# Substitutions in a nanobody against a four helix bundle protein

The target is a four helix bundle protein from Chloroflexota.

Target sequence: MLDDAKPIRGYKDLRVYQRSMDLLTPIHQLVLTFPEYEKFALADQMRRAARSVPTNTVEGYSRRSSAKDFKHFLGISMGSANEMVVHLEITHRLGYATYETCATFVEEYDAVGRQLHMLMARWRSDGRPPTSNIEHRASPQ

Starting nanobody, numbered sequentially along the chain: QVQLQESGGGLVQPGGSLRLSCAASGTDAFKYIPGWYRQAPGKERELVASITSGGSANYAESVEGRFTISRDNVKNTLYLQMNSLKPEDTAMYYCRDLATQSWGQGTQVTVSS

Folding the sequences together gives this model.
Amino acid sequence: MLDDAKPIRGYKDLRVYQRSMDLLTPIHQLVLTFPEYEKFALADQMRRAARSVPTNTVEGYSRRSSAKDFKHFLGISMGSANEMVVHLEITHRLGYATYETCATFVEEYDAVGRQLHMLMARWRSDGRPPTSNIEHRASPQ
Amino acid sequence: QVQLQESGGGLVQPGGSLRLSCAASGTDAFKYIPGWYRQAPGKERELVASITSGGSANYAESVEGRFTISRDNVKNTLYLQMNSLKPEDTAMYYCRDLATQSWGQGTQVTVSS
């Protein structure tokens, strides 16, 4: 989780960035097993949603001096994580992967959602990071 | 093809600890999101813990704070450290990577006073 266990010195220290990046390879491998007619349909949608989570997280981090801007982009990341959950439920219902495979990915994107929520909560007040525990404030503002 | 062998189960008193091991053979073992699953009698198999290639772990709410998943890529082995065990943790425990389509024999964990 995002807590005081490790200082944040850049977006690569964000646990949600690390987790969402780690999920890219497994998701891309999963969708390669889908029927060919899904290549530019469900599979493409899943690849885009999976990549959207870390990219919008980084976009928000780049604008973190404004809590409104940071929260806006974290909200986009949250939406993409929730979209993945639905795509994985569809994947199971269409028989493209086992229940266990889809459930494991759903738990991972639920974890991404929780990490995004925690990050938004810690960065919520007046656009400032939590006091004293955050050493990575943006110099340019 | 990957072959998985679970071990480390046993009988333990409530509050006790066990360490499960999952040895994998094969070139693609634990490549994606390996994890531990459990199945109690009369219940469906459920995810207990999983770990990404970069080391990010995820836990079922019922075991968070008590169990720790880890991996040793040199030995091709996945571990589950189980502390503060409760009777409701009694189940057959299995390891699996997402790419693996078959289940192993599992290892029985029984927590009783």

All structures and outcomes here are a model's predictions, plausible but untested by experiment.

## Mutant 1: I33G

I33G leaves predicted binding about the same. The binder's Ile33, in CDR1, rests against target Pro26 and Phe105, whereas glycine only grazes target Asp22. The nanobody shifts, losing hydrogen bonds to target Thr104 and Asp22 but gaining a salt bridge from its framework Arg45 to target Glu100. These changes may roughly cancel, and the starting design remains the current lead.

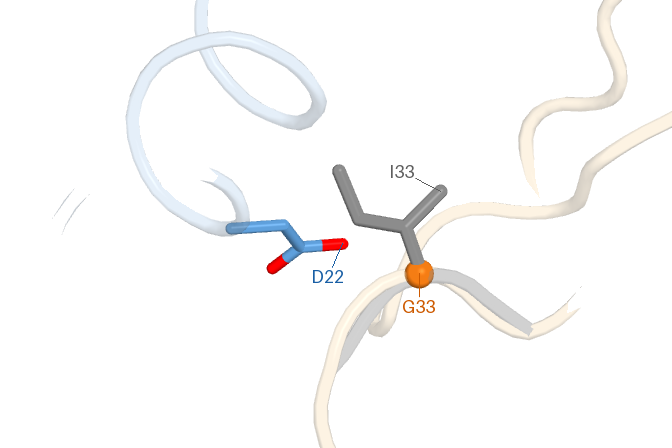
I33G near target Asp22, with the old binder laid onto the new pose, the old side chain in gray, the new residue in orange and the target in blue. The close-ups each come from a single predicted structure, whose polar contacts are dashed; the text follows the consensus of the predictions, so the two can differ.

## Mutant 2: S50N/S53L/S56T

The CDR2 set S50N/S53L/S56T is expected to hurt binding. In the current lead, Ser50 hydrogen bonds to target Glu108, while binder Ser53 and Ser56 only brush the surface. The model cannot place the mutant reliably, so there are no new contacts to show which substitution is responsible.

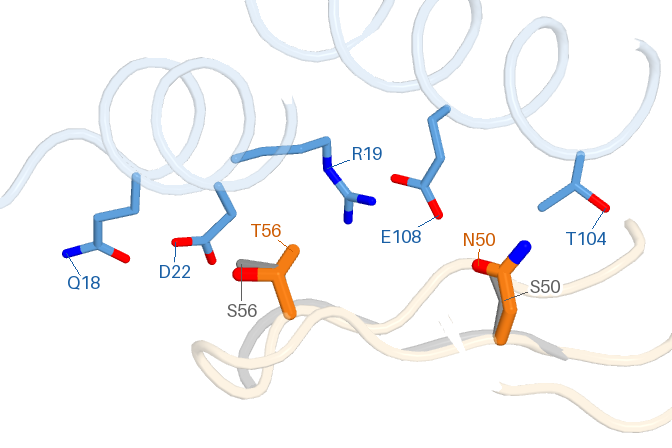
S56T and S50N laid onto the earlier pose, with target Gln18, Arg19, Asp22, Thr104 and Glu108.

## Mutant 3: S50H/S53R/N58R

With S50H/S53R/N58R, predicted affinity is lower. It replaces both the binder's Ser50, partner of target Glu108, and its Asn58, which hydrogen bonds to the backbone of target Glu107. Positive charge might seem to suit these acidic neighbors, but no dependable pose emerges, perhaps because the larger side chains do not fit.

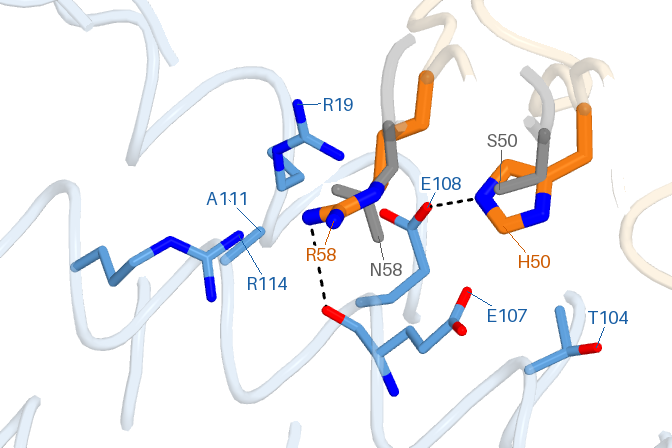
N58R and S50H with target Arg19, Glu107, Glu108 and Arg114.

## Mutant 4: S50I/S53T/S56T

By the model, S50I/S53T/S56T is far less likely to bind. The threonines keep their hydroxyls, but isoleucine at binder position 50 cannot hydrogen bond to target Glu108. All three also branch close to the backbone, which could crowd CDR2, although the mutant's placement is too uncertain to confirm either idea.

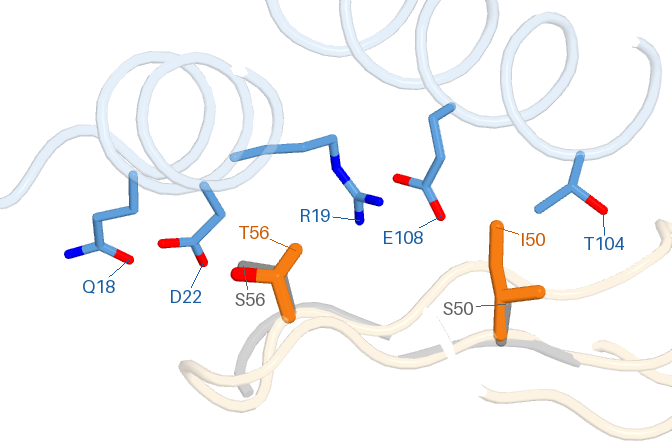
S50I and S56T superposed on the earlier pose, with target Arg19, Asp22 and Glu108.

## Mutant 5: N58L

N58L greatly improves predicted binding. This CDR2 position gives up its hydrogen bond to the backbone of target Glu107, and the leucine settles against target Arg19, Glu108 and Ala111. Alanine's methyl group and the carbon stems of charged residues plausibly offer it a nonpolar surface.

The pose also shifts: binder Ile33 moves from target Pro26 and Phe105 to Asp22 and Leu23, and binder Tyr37 packs against target Thr104. The gain may therefore reflect the new seating as well as the leucine's own contacts. This mutant becomes the current lead.

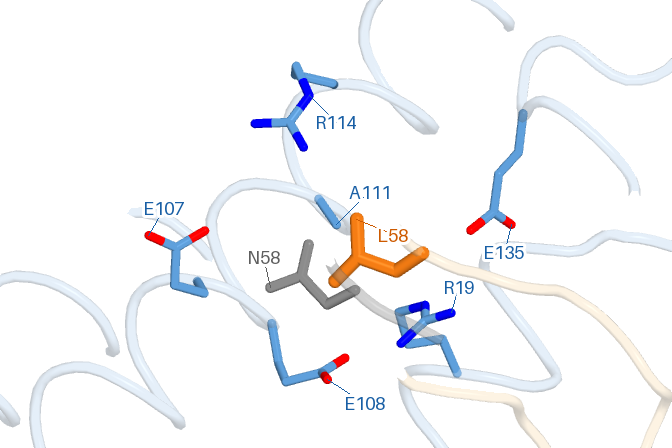
N58L among target Arg19, Glu107, Glu108, Ala111 and Arg114.

## Mutant 6: S56D/L58N/T100S

Predicted affinity is higher with S56D/L58N/T100S. Binder Ser56 already lies against target Arg15 and makes a backbone hydrogen bond to target Arg19. Aspartate keeps those contacts, adds salt bridges to both arginines and hydrogen bonds to target Gln115, a natural match for this basic patch.

Binder position 58 returns to asparagine, now touching target Ala111 and hydrogen bonding to Arg114, so leucine is not required here. Position 100, in CDR3, makes no lasting contact in either form. The aspartate looks like the main contributor, but this mutant alone cannot show that. All three substitutions pass into the current lead.

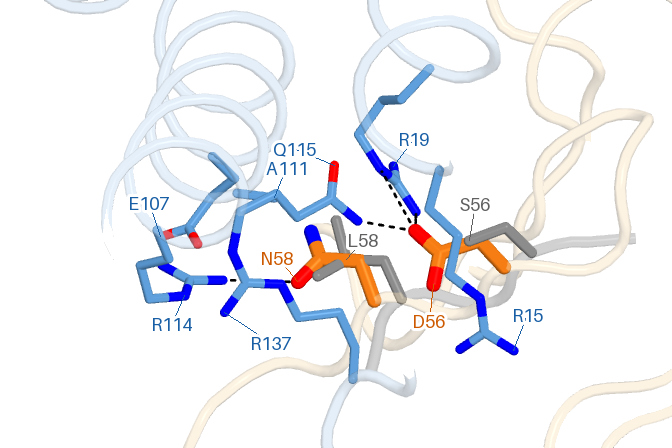
S56D and L58N with target Arg15, Arg19, Ala111, Arg114 and Gln115.

## Mutant 7: I33D/S50Q/T52V

I33D/S50Q/T52V sharply reduces predicted binding. In the current lead, Ile33 packs against target Asp22, Leu23 and Glu108, so an aspartate there would probably be repelled. The mutant also alters binder Ser50, bonded to target Glu108, and binder Thr52, which leans on target Arg19. Without a trustworthy pose, the cause remains a guess.

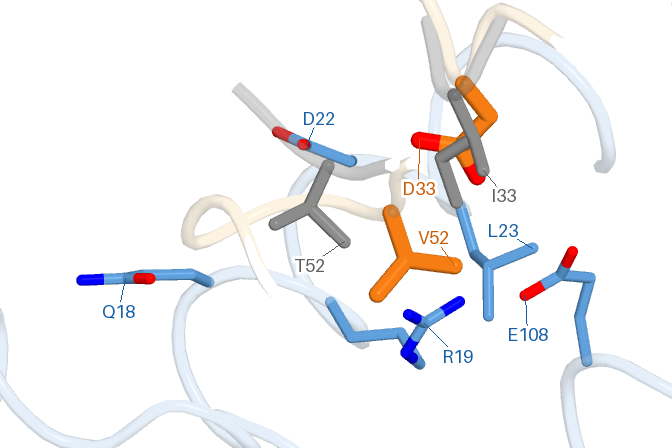
I33D and T52V laid onto the earlier pose, with target Arg19, Asp22, Leu23 and Glu108.

## Mutant 8: S50G/T52H/R96I

S50G/T52H/R96I is expected to hurt considerably, and the model settles on no clear arrangement. Glycine removes the binder hydroxyl that meets target Glu108, and histidine may be too bulky beside target Arg19. Binder Arg96, in CDR3, has no regular contact with the target, so any effect there is probably indirect.

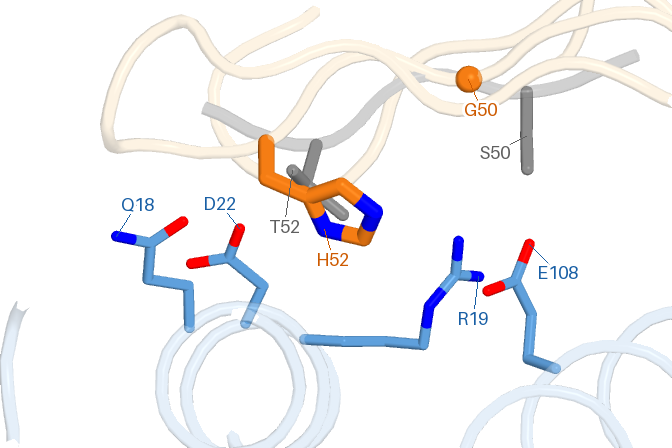
T52H and S50G with target Gln18, Arg19, Asp22 and Glu108.

## Mutant 9: S50A/N58R/Y59Q

The model finds S50A/N58R/Y59Q less likely to bind. Binder Ala50 loses the hydrogen bond to target Glu108. Binder Arg58 trades contacts with target Ala111 and Arg114 for salt bridges to Glu107 and Glu108, but comes close to the target's positive Arg19. Binder position 59 stays off the interface. The lost hydrogen bonds and the repulsion may together outweigh the new salt bridges.

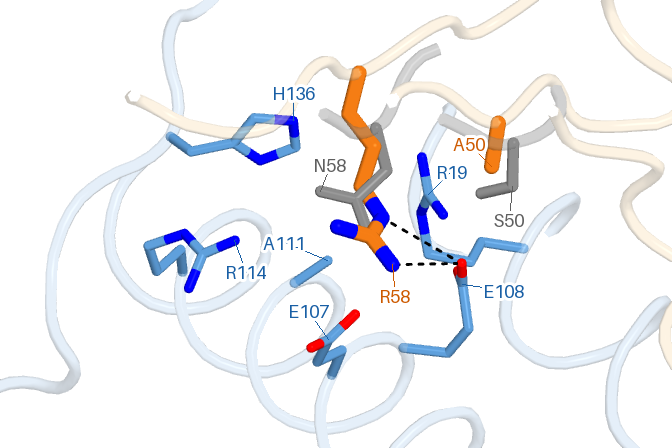
N58R and S50A beside target Arg19, Glu107, Glu108, Ala111 and Arg114.

## Mutant 10: D56T

D56T lowers predicted affinity. Threonine retains the packing against target Arg15 and the backbone hydrogen bond to Arg19, but loses the salt bridges and the hydrogen bond to target Gln115. As a single substitution, it isolates the value of binder Asp56, most likely its carboxylate. The current lead keeps the aspartate.

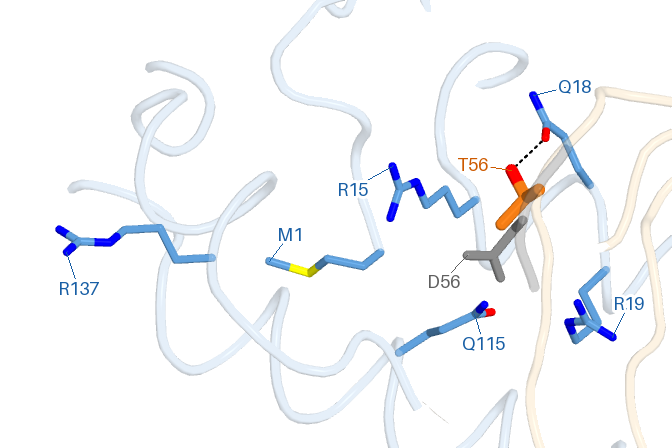
D56T with target Arg15, Arg19 and Gln115.

## Mutant 11: D28G

Predicted binding is essentially unchanged by D28G. Neither residue at this CDR1 position engages the target consistently. Elsewhere, binder Leu98 loses its packing against target Phe105 at no evident cost. The substitution is not carried forward.

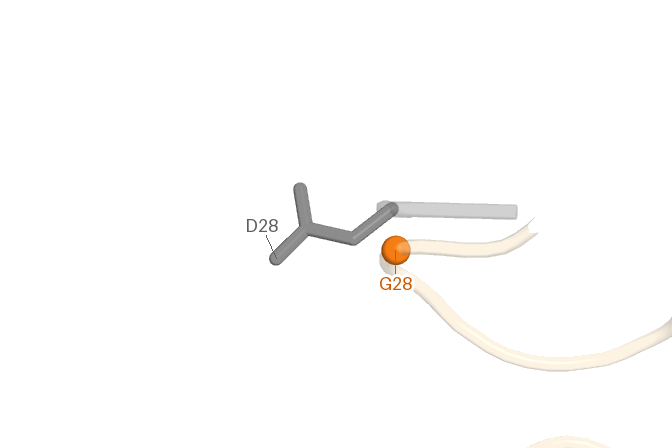
D28G, with no target residue near enough to draw.

## Mutant 12: Y32I/S53T/D56E

For Y32I/S53T/D56E, predicted affinity is much lower. Each replaced residue has a role in the current lead: Tyr32 covers target Thr25 and Pro26, Ser53 hydrogen bonds to target Asp22, and Asp56 pairs with target Arg15 and Arg19. Threonine and glutamate preserve the chemistry but change the shape or reach, while isoleucine removes an aromatic ring. The complex is too uncertain to single out any of them.

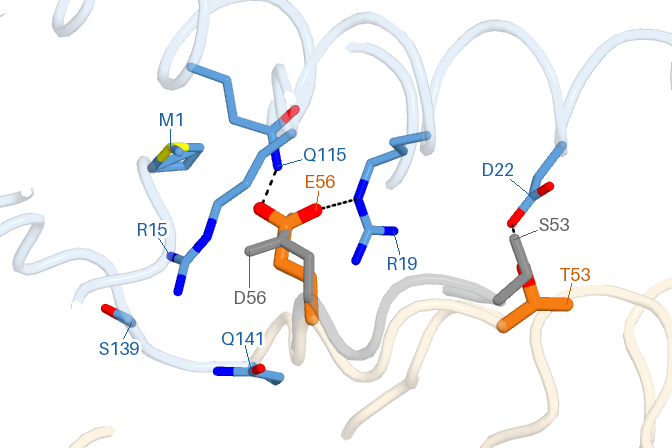
D56E and S53T with target Arg15, Arg19, Asp22 and Gln115.

## Mutant 13: F30M/P34V/G54D

F30M/P34V/G54D is expected to help. In CDR2, Asp54 packs against target Gln18, which glycine hardly reached. Other contacts appear too: binder Tyr32 meets target Asp22, binder Leu47 meets target Glu107, and binder Ala57 makes a backbone hydrogen bond to target Arg15.

CDR1 positions 30 and 34 have no persistent target contact before or after, though replacing a rigid proline could let the loop adjust. The credit cannot be divided, and all three substitutions join the current lead.

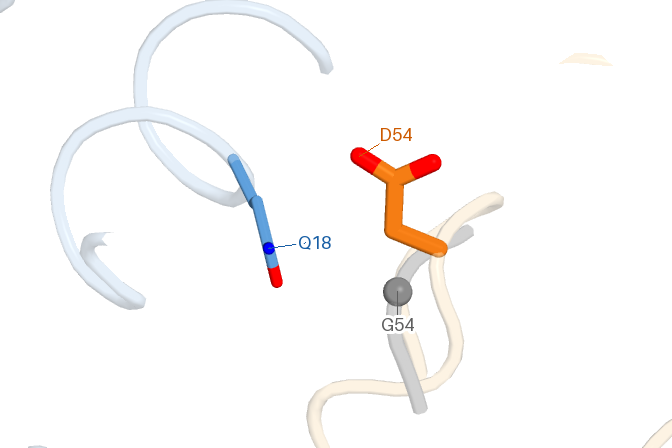
G54D next to target Gln18.

## Mutant 14: Y32W/S53D/A57S

Y32W/S53D/A57S makes binding much less likely, according to the model, and yields no reliable pose. Binder Ser53 hydrogen bonds to target Asp22, so an aspartate there would face a like charge. Tryptophan could disturb binder Tyr32's packing and its hydrogen bond to target Thr25. Binder Ala57's bond to target Arg15 involves the backbone, which serine could in principle preserve.

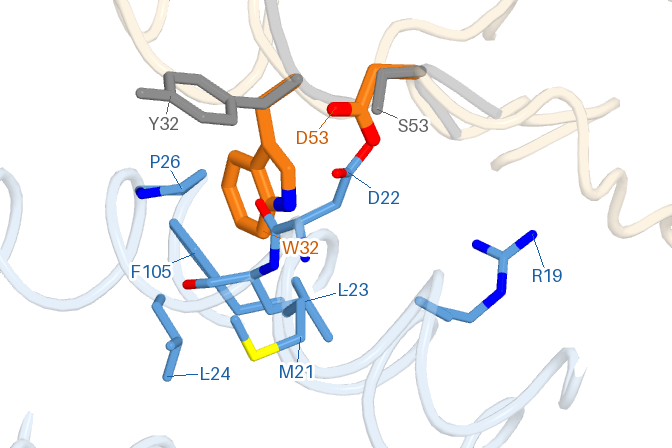
Y32W and S53D superposed on the earlier pose, with target Arg19, Asp22, Leu23, Pro26 and Phe105.

## Mutant 15: T52S/A57E/A99F

With T52S/A57E/A99F, predicted binding falls steeply. Binder Thr52 packs against target Arg19 and Asp22, whereas serine only skims Arg19 and Glu108. Binder Glu57 loses the backbone hydrogen bond to target Arg15 and forms no salt bridge in its place. In CDR3, Phe99 reaches target Thr25 and Gln29 instead of Pro26. The loosened CDR2 contacts are a plausible cause, though the bulky phenylalanine may contribute.

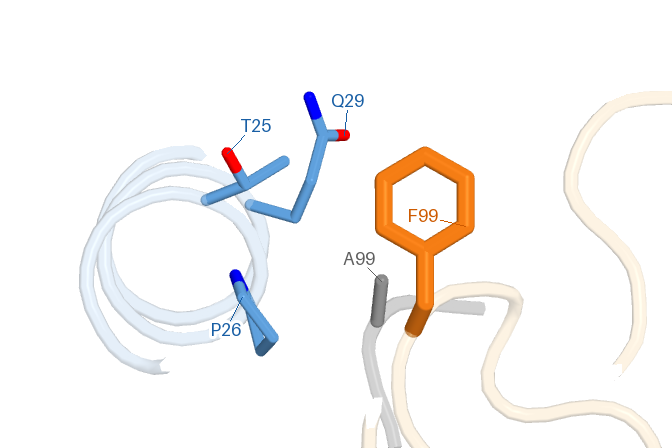
A99F with target Thr25, Pro26 and Gln29.

## Mutant 16: I33S/S53T/D56E

I33S/S53T/D56E is expected to hurt a great deal. Serine would give up much of binder Ile33's packing against target Asp22, Leu23 and Glu108, although the model offers no firm placement to inspect. The S53T/D56E pair also appears in mutant 12, which casts suspicion on these conservative substitutions, but each time a CDR1 contact changes with them.

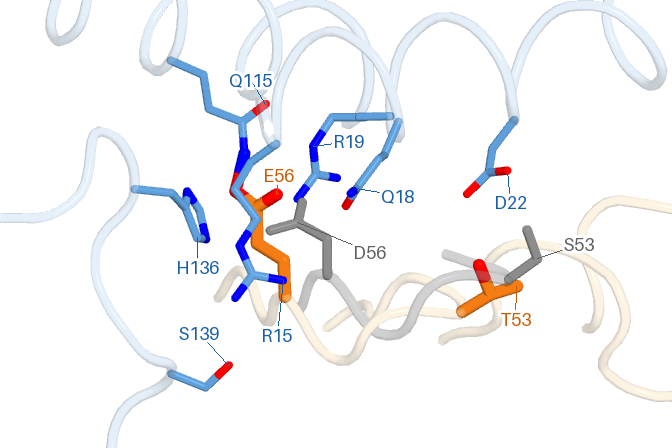
D56E and S53T near target Arg15, Gln18, Arg19, Asp22 and Gln115.

## Mutant 17: D54Y

D54Y makes no appreciable difference to predicted affinity. Tyrosine keeps the contact with target Gln18 and extends to target Asp22. Since such different side chains fare alike, binder position 54 probably does not need a negative charge. The current lead retains Asp54.

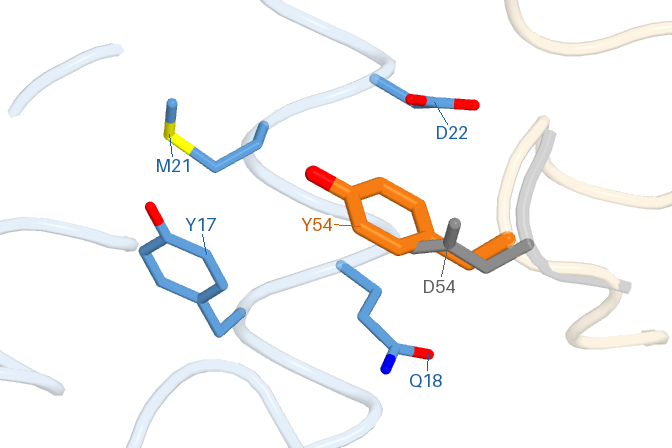
D54Y with target Tyr17, Gln18, Met21 and Asp22.

## The final design and what the target wants

The best design overall is mutant 13, which carries F30M/P34V/G54D/S56D/T100S relative to the start. Its predicted binding is greatly improved, and the model is confident in its interface.

Final sequence: QVQLQESGGGLVQPGGSLRLSCAASGTDAMKYIVGWYRQAPGKERELVASITSDGDANYAESVEGRFTISRDNVKNTLYLQMNSLKPEDTAMYYCRDLASQSWGQGTQVTVSS

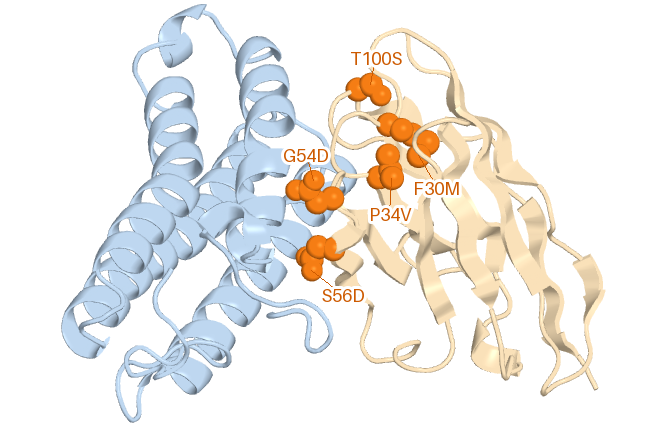
The whole final complex, with the target pale blue, the binder pale orange and the side chains that differ from the start as orange spheres.

The predictions favor a binder whose CDR2 matches the charged side chains on the target's helices. The clearest preference is for aspartate at binder position 56, facing target Arg15, Arg19 and Gln115. Small hydroxyl residues appear to suit its neighbors: binder Ser50 bonds to target Arg19 and Glu108, binder Thr52 packs against target Arg19 and Asp22, and binder Ser53 bonds to target Asp22. Every mutant altering any of these three fares worse, though always alongside other substitutions.

At binder position 58, leucine is favored in the starting background, while asparagine serves alongside Asp56. Binder position 54 accepts either aspartate or tyrosine.

Around CDR2, the modelled interface relies largely on packing. Binder Tyr32, Leu98 and Ala99 gather at target Pro26, and binder Ile33 lies against target Leu23, although glycine is tolerated there in the starting design. Framework Tyr37, Arg45 and Leu47 meet target Thr104, Glu100 and Glu107, respectively.

The predictions argue against removing the charge at binder position 56. More tentatively, since the evidence comes from combined substitutions, they disfavor acids at binder positions 33 and 53 near target Asp22, arginine at binder position 58 near target Arg19, and extra bulk at binder positions 50, 52 and 53.